Mutating a nanobody against a Mesorhizobium DUF6894 protein

The target, a DUF6894 domain-containing protein from Mesorhizobium: MHRYFFDVYNTESQVLDDDGQLLESRERARQEALRILHDVAYEEMPDRELVKLTVKVRGETGAQMFEASLILTSGWSA

The starting binder, a nanobody: DVQLQASGGGSVQAGGSLRLSCVASQNNVFKLLGGWYRQVPGSQRERVALIVLGRTRYAGSVEGRFTISRDNAKNSIYLQMNNLKPEDSAVYYCRALFLESYWGQGTQVTVSS

A model of the two together, with the target as the first chain:
């Protein structure tokens, strides 16, 4: 079990994780980061033409070990 | 283990107001996302109001009438509902996102003409 920290960013704001989560492996941390990204994106998408979300995973030392981004652009055709 | 408890529902005349509350059993569960959804029997649960990454979002049908807020010290989110209409009648559910999605048990809102 190791503690992993999940920081979440969009273009205008960020939520830094100062509590962390105890997870069995860094692969589990990668999977959780992608799940967070998916769930936050799902709630952001209907109302925006540009969505950029990033999840960064930090280990116990504070070093970033994983990053994932989702970028969506949309618009009506003329 | 996270528990969300919604309260504040009831019956009110059209044009009236209600304030819903949702209390979490643990800290930080509304940090990424807290929200209110509603469901009429036989329909899918619909999004009403969210706080996502510190910003508020509303369904078009409630914008200008409903206000979501968060009190991190009380591990709570709220929904102030003004100028209520009969079509606002539903069971209202609160939601938190952390590692998993957590839902409250719901609170009934009934708006009569």
């Amino acid at each position: 079990m190791h503690r992993y920290f999940f920081d979440v960013y969009n273009t205008e704001s960020q939520v830094l994780d100062d509590d962390g989560q105890l997870l069995e492996s860094r692969e589990r941390a990668r999977q959780e980061a992608l799940r967070i990204l998916h769930d936050v994106a799902y709630e952001e998408m209907p109302d925006r033409e540009l969505v950029k979300l990033t999840v960064k995973v930090r280990g116990e030392t504070g070093a970033q070990m994983f990053e994932a981004s989702l970028i969506l652009t949309s618009g009506w055709s003329a | 283990d996270v528990q969300l408890q919604a309260s504040g529902g009831g019956s009110v005349q059209a044009g009236g107001s209600l304030r819903l509350s949702c209390v979490a059993s643990q800290n930080n569960v509304f940090k990424l996302l807290g929200g209110w959804y509603r469901q009429v029997p036989g329909s899918q649960r619909e999004r009403v109001a969210l706080i996502v990454l510190g910003r508020t979002r509303y369904a078009g049908s409630v914008e200008g009438r409903f206000t979501i807020s968060r009190d991190n010290a009380k591990n709570s989110i709220y929904l102030q509902m003004n100028n209520l209409k009969p079509e606002d009648s539903a069971v209202y559910y609160c939601r938190a996102l952390f590692l998993e999605s957590y839902w409250g048990q719901g609170t009934q809102v009934t708006v009569s003409s």

The site combined a helix bearing the target's Asp39, Glu43, Glu44 and Asp47, strands bearing Val8 and Val15, and neighboring loops. Numbering is sequential along each chain, without an antibody scheme. All structures and binding changes were computed, not measured. Each variant was compared with the reference, the best design up to that point.

The first variant changed asparagine 28 to phenylalanine, leucine 32 to asparagine and arginine 57 to tyrosine. On the target, these had respectively hydrogen-bonded to Asp19, touched Val8 and Val15, and formed salt bridges with Glu44 and Asp47. Following these mutations, the binder was predicted to bind more weakly. Its placement was uncertain, and no single mutation could be blamed.

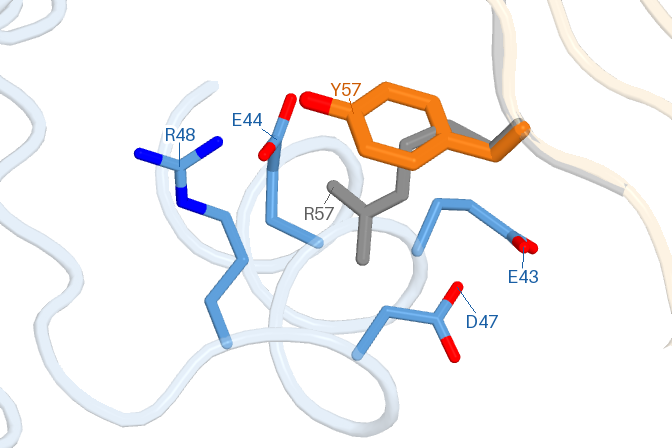
Arginine 57 to tyrosine, overlaid on the reference pose near target Glu44 and Asp47, with the old side chain gray, the new orange and target residues blue. The close-ups each come from a single predicted structure, whose polar contacts are dashed; the description keeps to bonds found in a majority of the models.

Next came asparagine 28 to glycine, lysine 31 to glutamine and arginine 95 to serine. Asn28 had bonded to target Asp19, Lys31 had met target Val15, Asp18 and the Leu16 backbone, and Arg95 had paired with target Glu43. In this binder, the mutations reduced predicted binding. No reliable pose emerged, though removing positive charge opposite an acidic surface may have contributed.

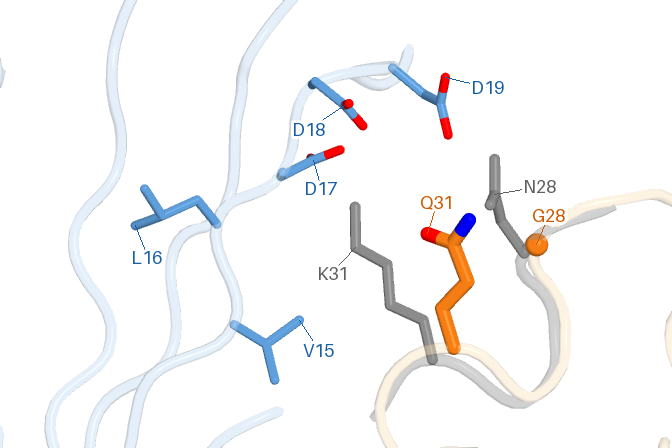
Lysine 31 to glutamine and asparagine 28 to glycine, overlaid on the reference pose near target Val15, Asp18 and Asp19.

Another variant combined lysine 31 to glycine, arginine 55 to glutamine and leucine 99 to proline. Lys31 had paired with target Asp18, Arg55 had lain near the like-charged target Arg48, and Leu99 had touched target Gln21. This form was predicted to grip less tightly and could not be placed with confidence. Glycine and proline may have disturbed the binding loops.

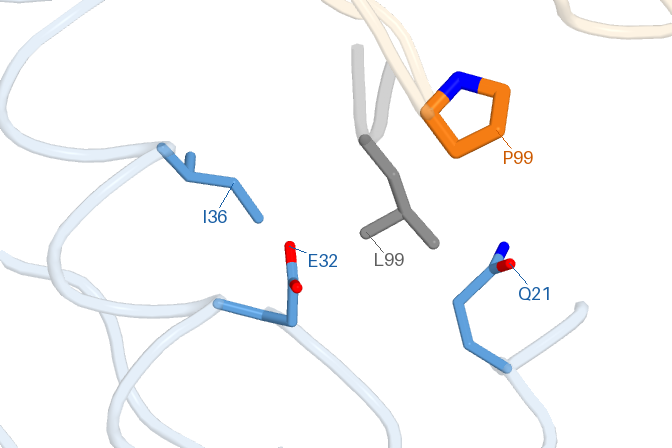
Leucine 99 to proline, overlaid on the reference pose near target Gln21, Glu32 and Ile36.

Threonine 56 to isoleucine altered a CDR2 residue without lasting target contact. Predicted binding, given this mutation, stayed level. Isoleucine also found no partner, which probably explained the indifference. Elsewhere, the binder's Lys31 traded its bond to the target's Leu16 backbone for a salt bridge with Asp17.

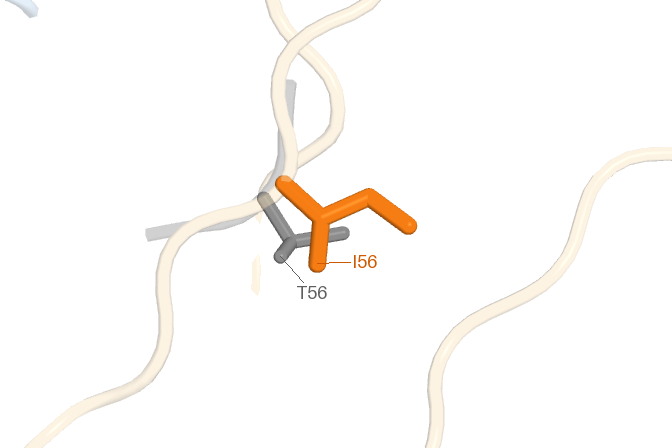
Threonine 56 to isoleucine, with no target residue close enough to draw.

Arginine 57 to asparagine replaced the CDR2 side chain that bridged target Glu44 and Asp47 close to target Arg48. Grafting it onto the reference left the predicted grip about the same. Asparagine only grazed Asp47. Relief from repulsion by Arg48 may have offset the lost salt bridges.

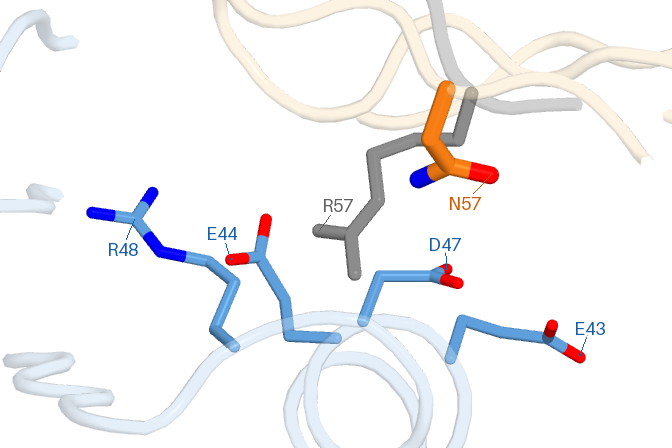
Arginine 57 to asparagine, beside target Glu44, Asp47 and Arg48.

Valine 52 to arginine changed a CDR2 residue resting against target Glu44. With this mutation, the binder ended up binding worse in the prediction. The pose was unreliable, but arginine may have been too bulky here despite its complementary charge.

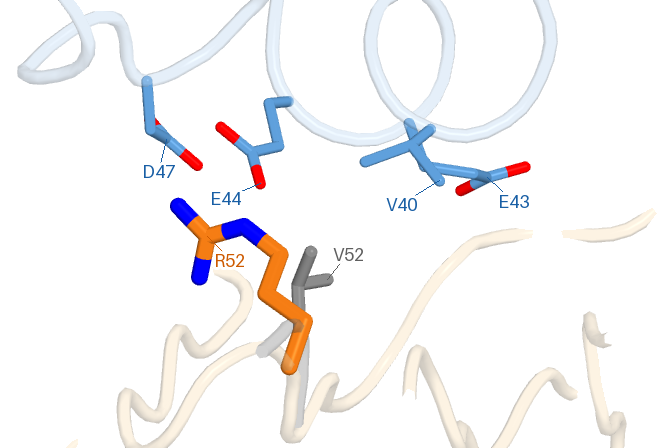
Valine 52 to arginine, beside target Val40, Glu43 and Glu44.

Arginine 57 to glutamine revisited the partner of target Glu44 and Asp47. Following this mutation, the binder was predicted to bind about as strongly as before. Glutamine brushed target Glu43, Glu44 and Asp47, while the binder's Arg55 settled against target Arg48. As with asparagine, the salt bridges appeared dispensable.

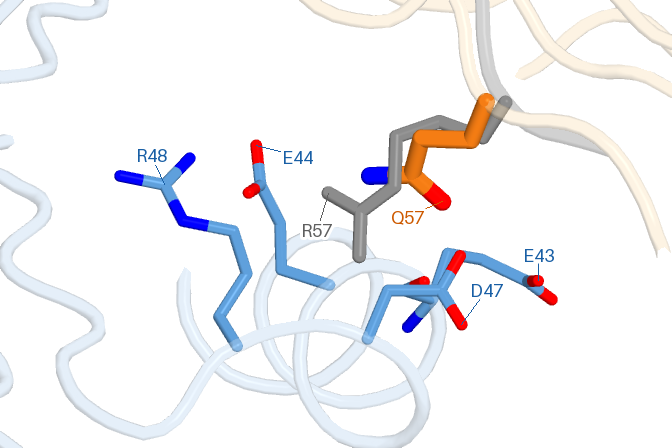
Arginine 57 to glutamine, beside target Glu43, Glu44, Asp47 and Arg48.

Lysine 31 to glycine was then joined by leucine 33 to tyrosine and leucine 50 to phenylalanine. Lys31 had engaged target Val15, Leu16 and Asp18, and both leucines had leaned on target Glu43. Together, the mutations reduced predicted binding and left the pose in doubt. The rings might have crowded Glu43, but their effect could not be separated from losing the lysine.

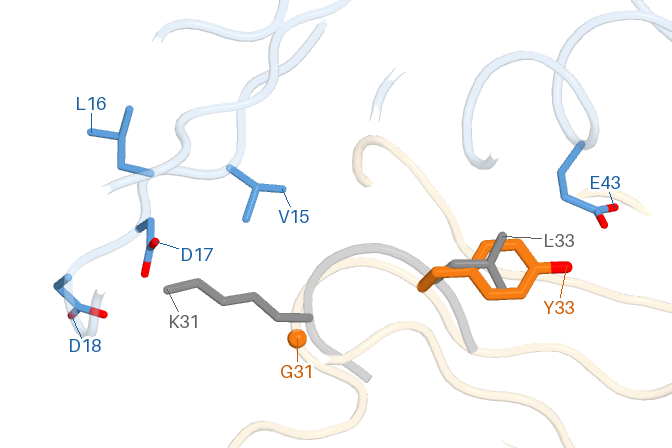
Lysine 31 to glycine and leucine 33 to tyrosine, overlaid on the reference pose near target Val15, Asp18 and Glu43.

Leucine 33 to isoleucine reshaped a CDR1 contact with target Glu43. The isoleucine form was predicted to grip about as tightly. It still touched Glu43, so a similar aliphatic group apparently sufficed. The binder's Leu99 also reached target Phe6, while its Arg47 left target Pro46.

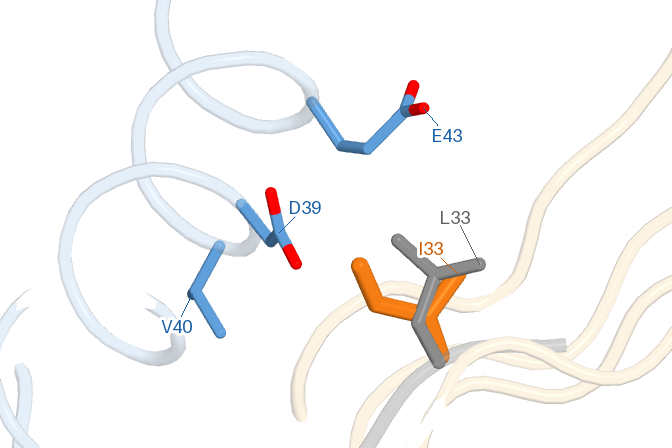
Leucine 33 to isoleucine, beside target Asp39, Val40 and Glu43.

In CDR3, arginine 95 to glycine, leucine 97 to valine and leucine 99 to isoleucine came together. The old residues had met target Glu43, Asp39 and Gln21, respectively. Predicted binding, given these mutations, dropped. Without a dependable pose, the lost salt bridge to Glu43 was only one possible cause.

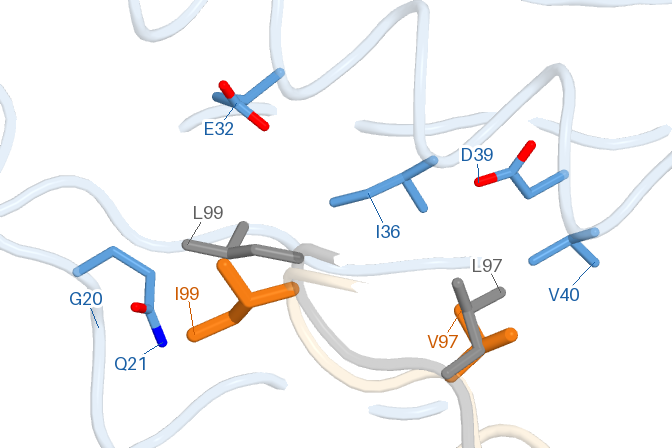
Leucine 99 to isoleucine and leucine 97 to valine, overlaid on the reference pose near target Gln21, Ile36 and Asp39.

Leucine 50 to isoleucine altered another neighbor of target Glu43. Grafting it onto the reference left the modelled grip essentially unchanged. Isoleucine kept that contact, probably because its size and hydrophobicity matched leucine's, although the binder's Arg47 again left target Pro46.

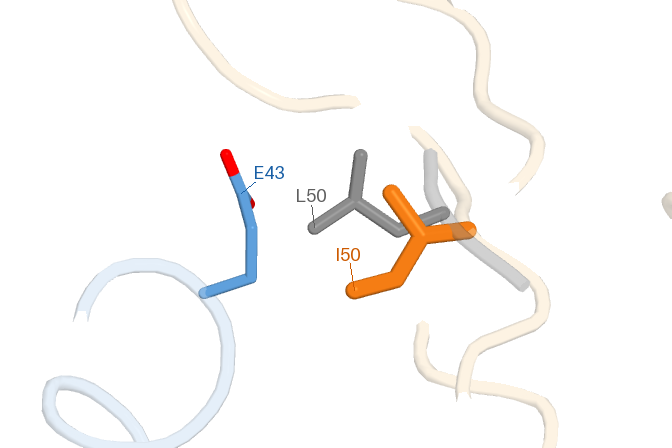
Leucine 50 to isoleucine, beside target Glu43.

Valine 52 to asparagine put a small polar group where valine had touched target Glu44. The binder ended up with about the same predicted binding. Its pose was uncertain, however, so contacts could not explain the result. The contrast with arginine tentatively suggested that size mattered more than polarity.

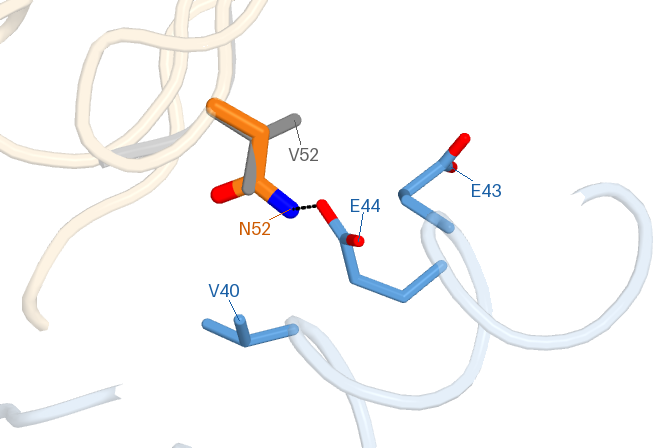
Valine 52 to asparagine, beside target Val40, Glu43 and Glu44.

Leucine 99 to tyrosine enlarged the CDR3 residue touching target Gln21. Following this mutation, the binder was predicted to bind more strongly, and the variant became the reference. Tyrosine lay against the target's Phe6, Asp17, Gly20 and Gln21 and hydrogen-bonded to Asp17 and the Gly20 backbone, while its own backbone bonded to target Arg35. A ring with a polar tip seemed to suit this partly hydrophobic, partly polar patch.

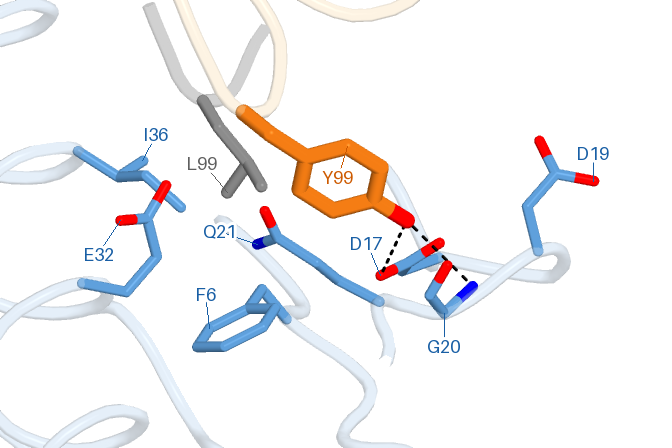
Leucine 99 to tyrosine, beside target Phe6, Asp17, Gly20 and Gln21.

Tyrosine 99 to phenylalanine removed the hydroxyl from the side chain bonded to target Asp17 and Gly20. In this binder, the mutation sharply reduced predicted binding. No trustworthy pose remained. A ring in that spot probably needed the hydroxyl to satisfy its polar neighbors.

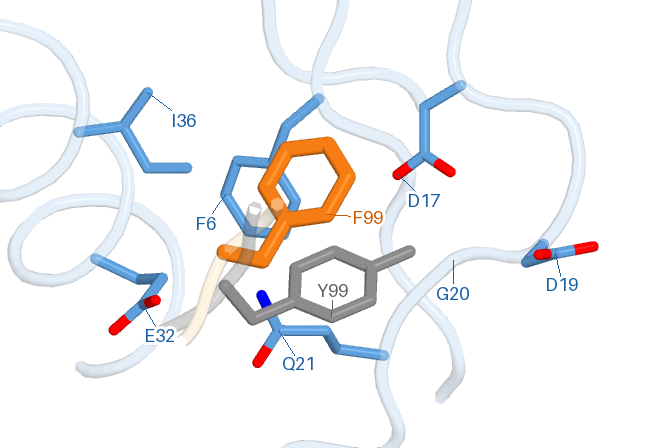
Tyrosine 99 to phenylalanine, beside target Phe6, Asp17 and Gly20.

The next variant combined leucine 50 to phenylalanine, leucine 53 to isoleucine and arginine 95 to proline. Leu50 and Arg95 had engaged target Glu43, while Leu53 had covered target Val8, Asn10 and Val15 and made a backbone bond to Ser13. This form was predicted to grip far less tightly, and its placement was unresolved. Disturbing the helix and strand contacts at once may have been too much.

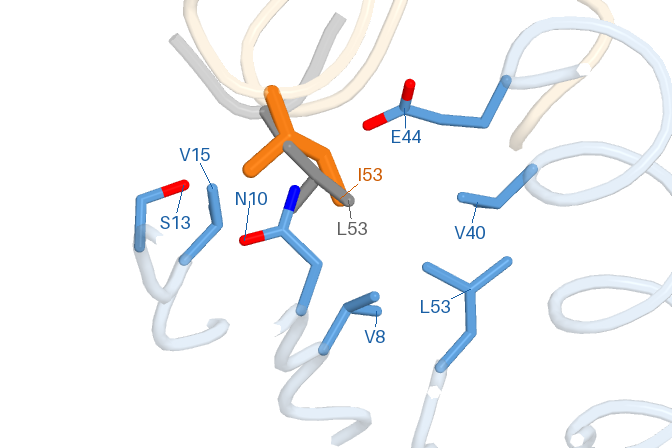
Leucine 53 to isoleucine, beside target Val8, Asn10, Ser13 and Val15.

Arginine 55 to glutamate reversed a CDR2 charge that, in the current reference, paired with target Glu12 and Glu44 but pressed against target Arg48. Predicted binding, given this mutation, rose, and the variant became the reference. Glutamate formed a salt bridge with Arg48, which apparently outweighed the lost pairings and its own closeness to Glu12. At target Arg35, a salt bridge from the binder's Glu100 replaced the backbone bond from Tyr99.

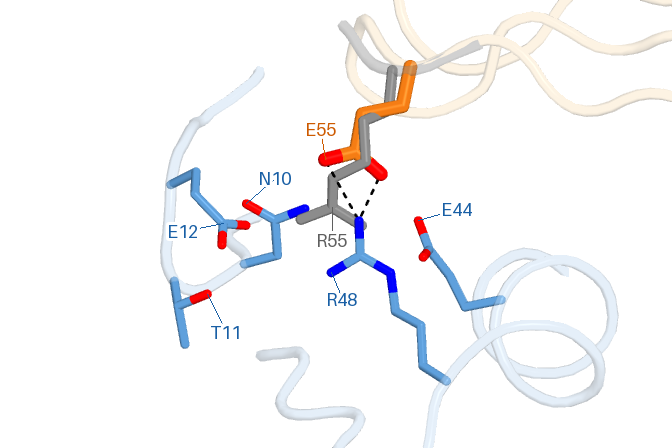
Arginine 55 to glutamate, beside target Glu12, Glu44 and Arg48.

Leucine 32 to tyrosine, tyrosine 99 to serine and glutamate 100 to leucine were then combined. On the target, Leu32 had touched Val8, Val15 and Val40, Tyr99 had occupied the patch by Phe6 and Asp17, and Glu100 had paired with Arg35. Grafting these onto the reference improved the predicted grip, and all were carried forward.

The new Tyr32 lay against target Phe6, Val8, Val15 and Ile36 and hydrogen-bonded to the Phe6 backbone. Ser99 only skimmed target Asp39, and Leu100 rested on target Tyr42. The binder's Lys31 now bridged target Asp17 and Asp19, and its Arg95 added target Asp39, while the bonds to Asp19 from Asn28 and to Leu16 from Lys31 disappeared. Tyr32 may have taken over part of Tyr99's role near Phe6, but no mutation was tested alone.

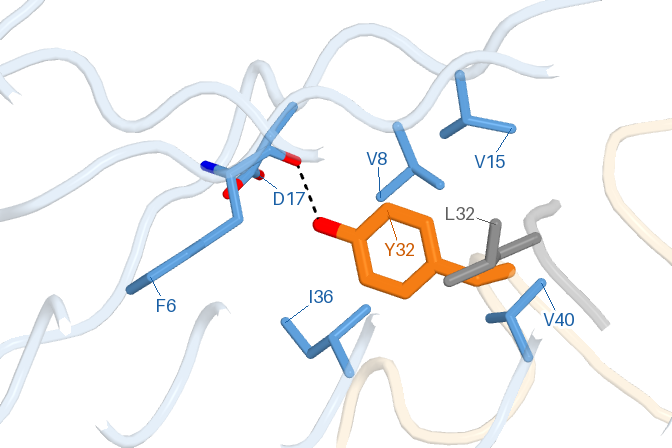
Leucine 32 to tyrosine, beside target Phe6, Val8, Val15 and Ile36.

Lysine 31 to leucine removed the CDR1 charge that paired with target Asp17 and Asp19 beside Val15. The binder ended up with about the same predicted binding, so lysine stayed. Leucine touched Val15 and Asp17, and the binder's Asn28 regained its bond to Asp19, which perhaps compensated for the salt bridges.

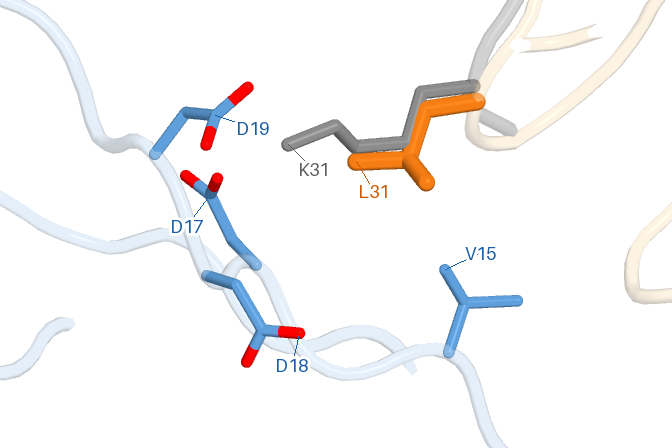
Lysine 31 to leucine, beside target Val15, Asp17 and Asp19.

The best design overall therefore differed from the start at Tyr32, Glu55, Ser99 and Leu100. It was predicted to bind far better, with a confidently modelled interface.

Its sequence: DVQLQASGGGSVQAGGSLRLSCVASQNNVFKYLGGWYRQVPGSQRERVALIVLGETRYAGSVEGRFTISRDNAKNSIYLQMNNLKPEDSAVYYCRALFSLSYWGQGTQVTVSS

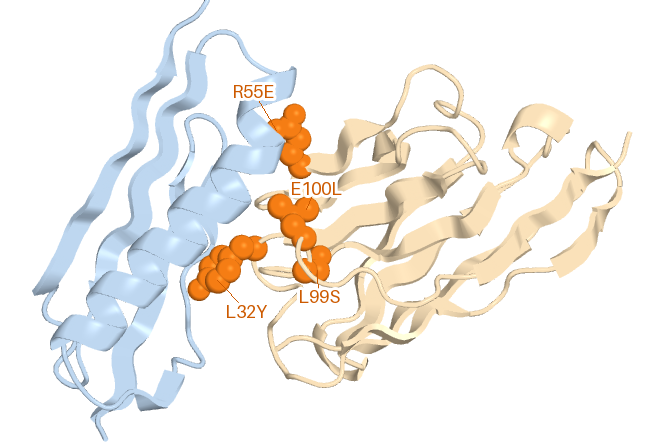
The final complex, with the target pale blue, the binder pale orange and side chains that differ from the start as orange spheres.

The predictions favored covering the target's hydrophobic patch around Phe6, Val8 and Val15, here with the binder's Tyr32 and Leu53. A tyrosine reaching Phe6 featured in the improved designs, from position 99 or 32. They also favored an acid at binder position 55 facing target Arg48, despite the otherwise acidic site. Along the target's helix, the binder's Tyr37, Arg47 and Arg95 held Glu43, Leu97 and Phe98 covered Asp39, and Leu100 met Tyr42, though these contributions were never isolated.

The salt bridges from binder positions 31 and 57 appeared negotiable, and positions 33 and 50 accepted leucine or isoleucine. The predictions argued against arginine at 52 and against phenylalanine in place of tyrosine at 99. More tentatively, they discouraged replacing Arg95, or placing glycine at 31 or phenylalanine at 50, changes seen only alongside other mutations.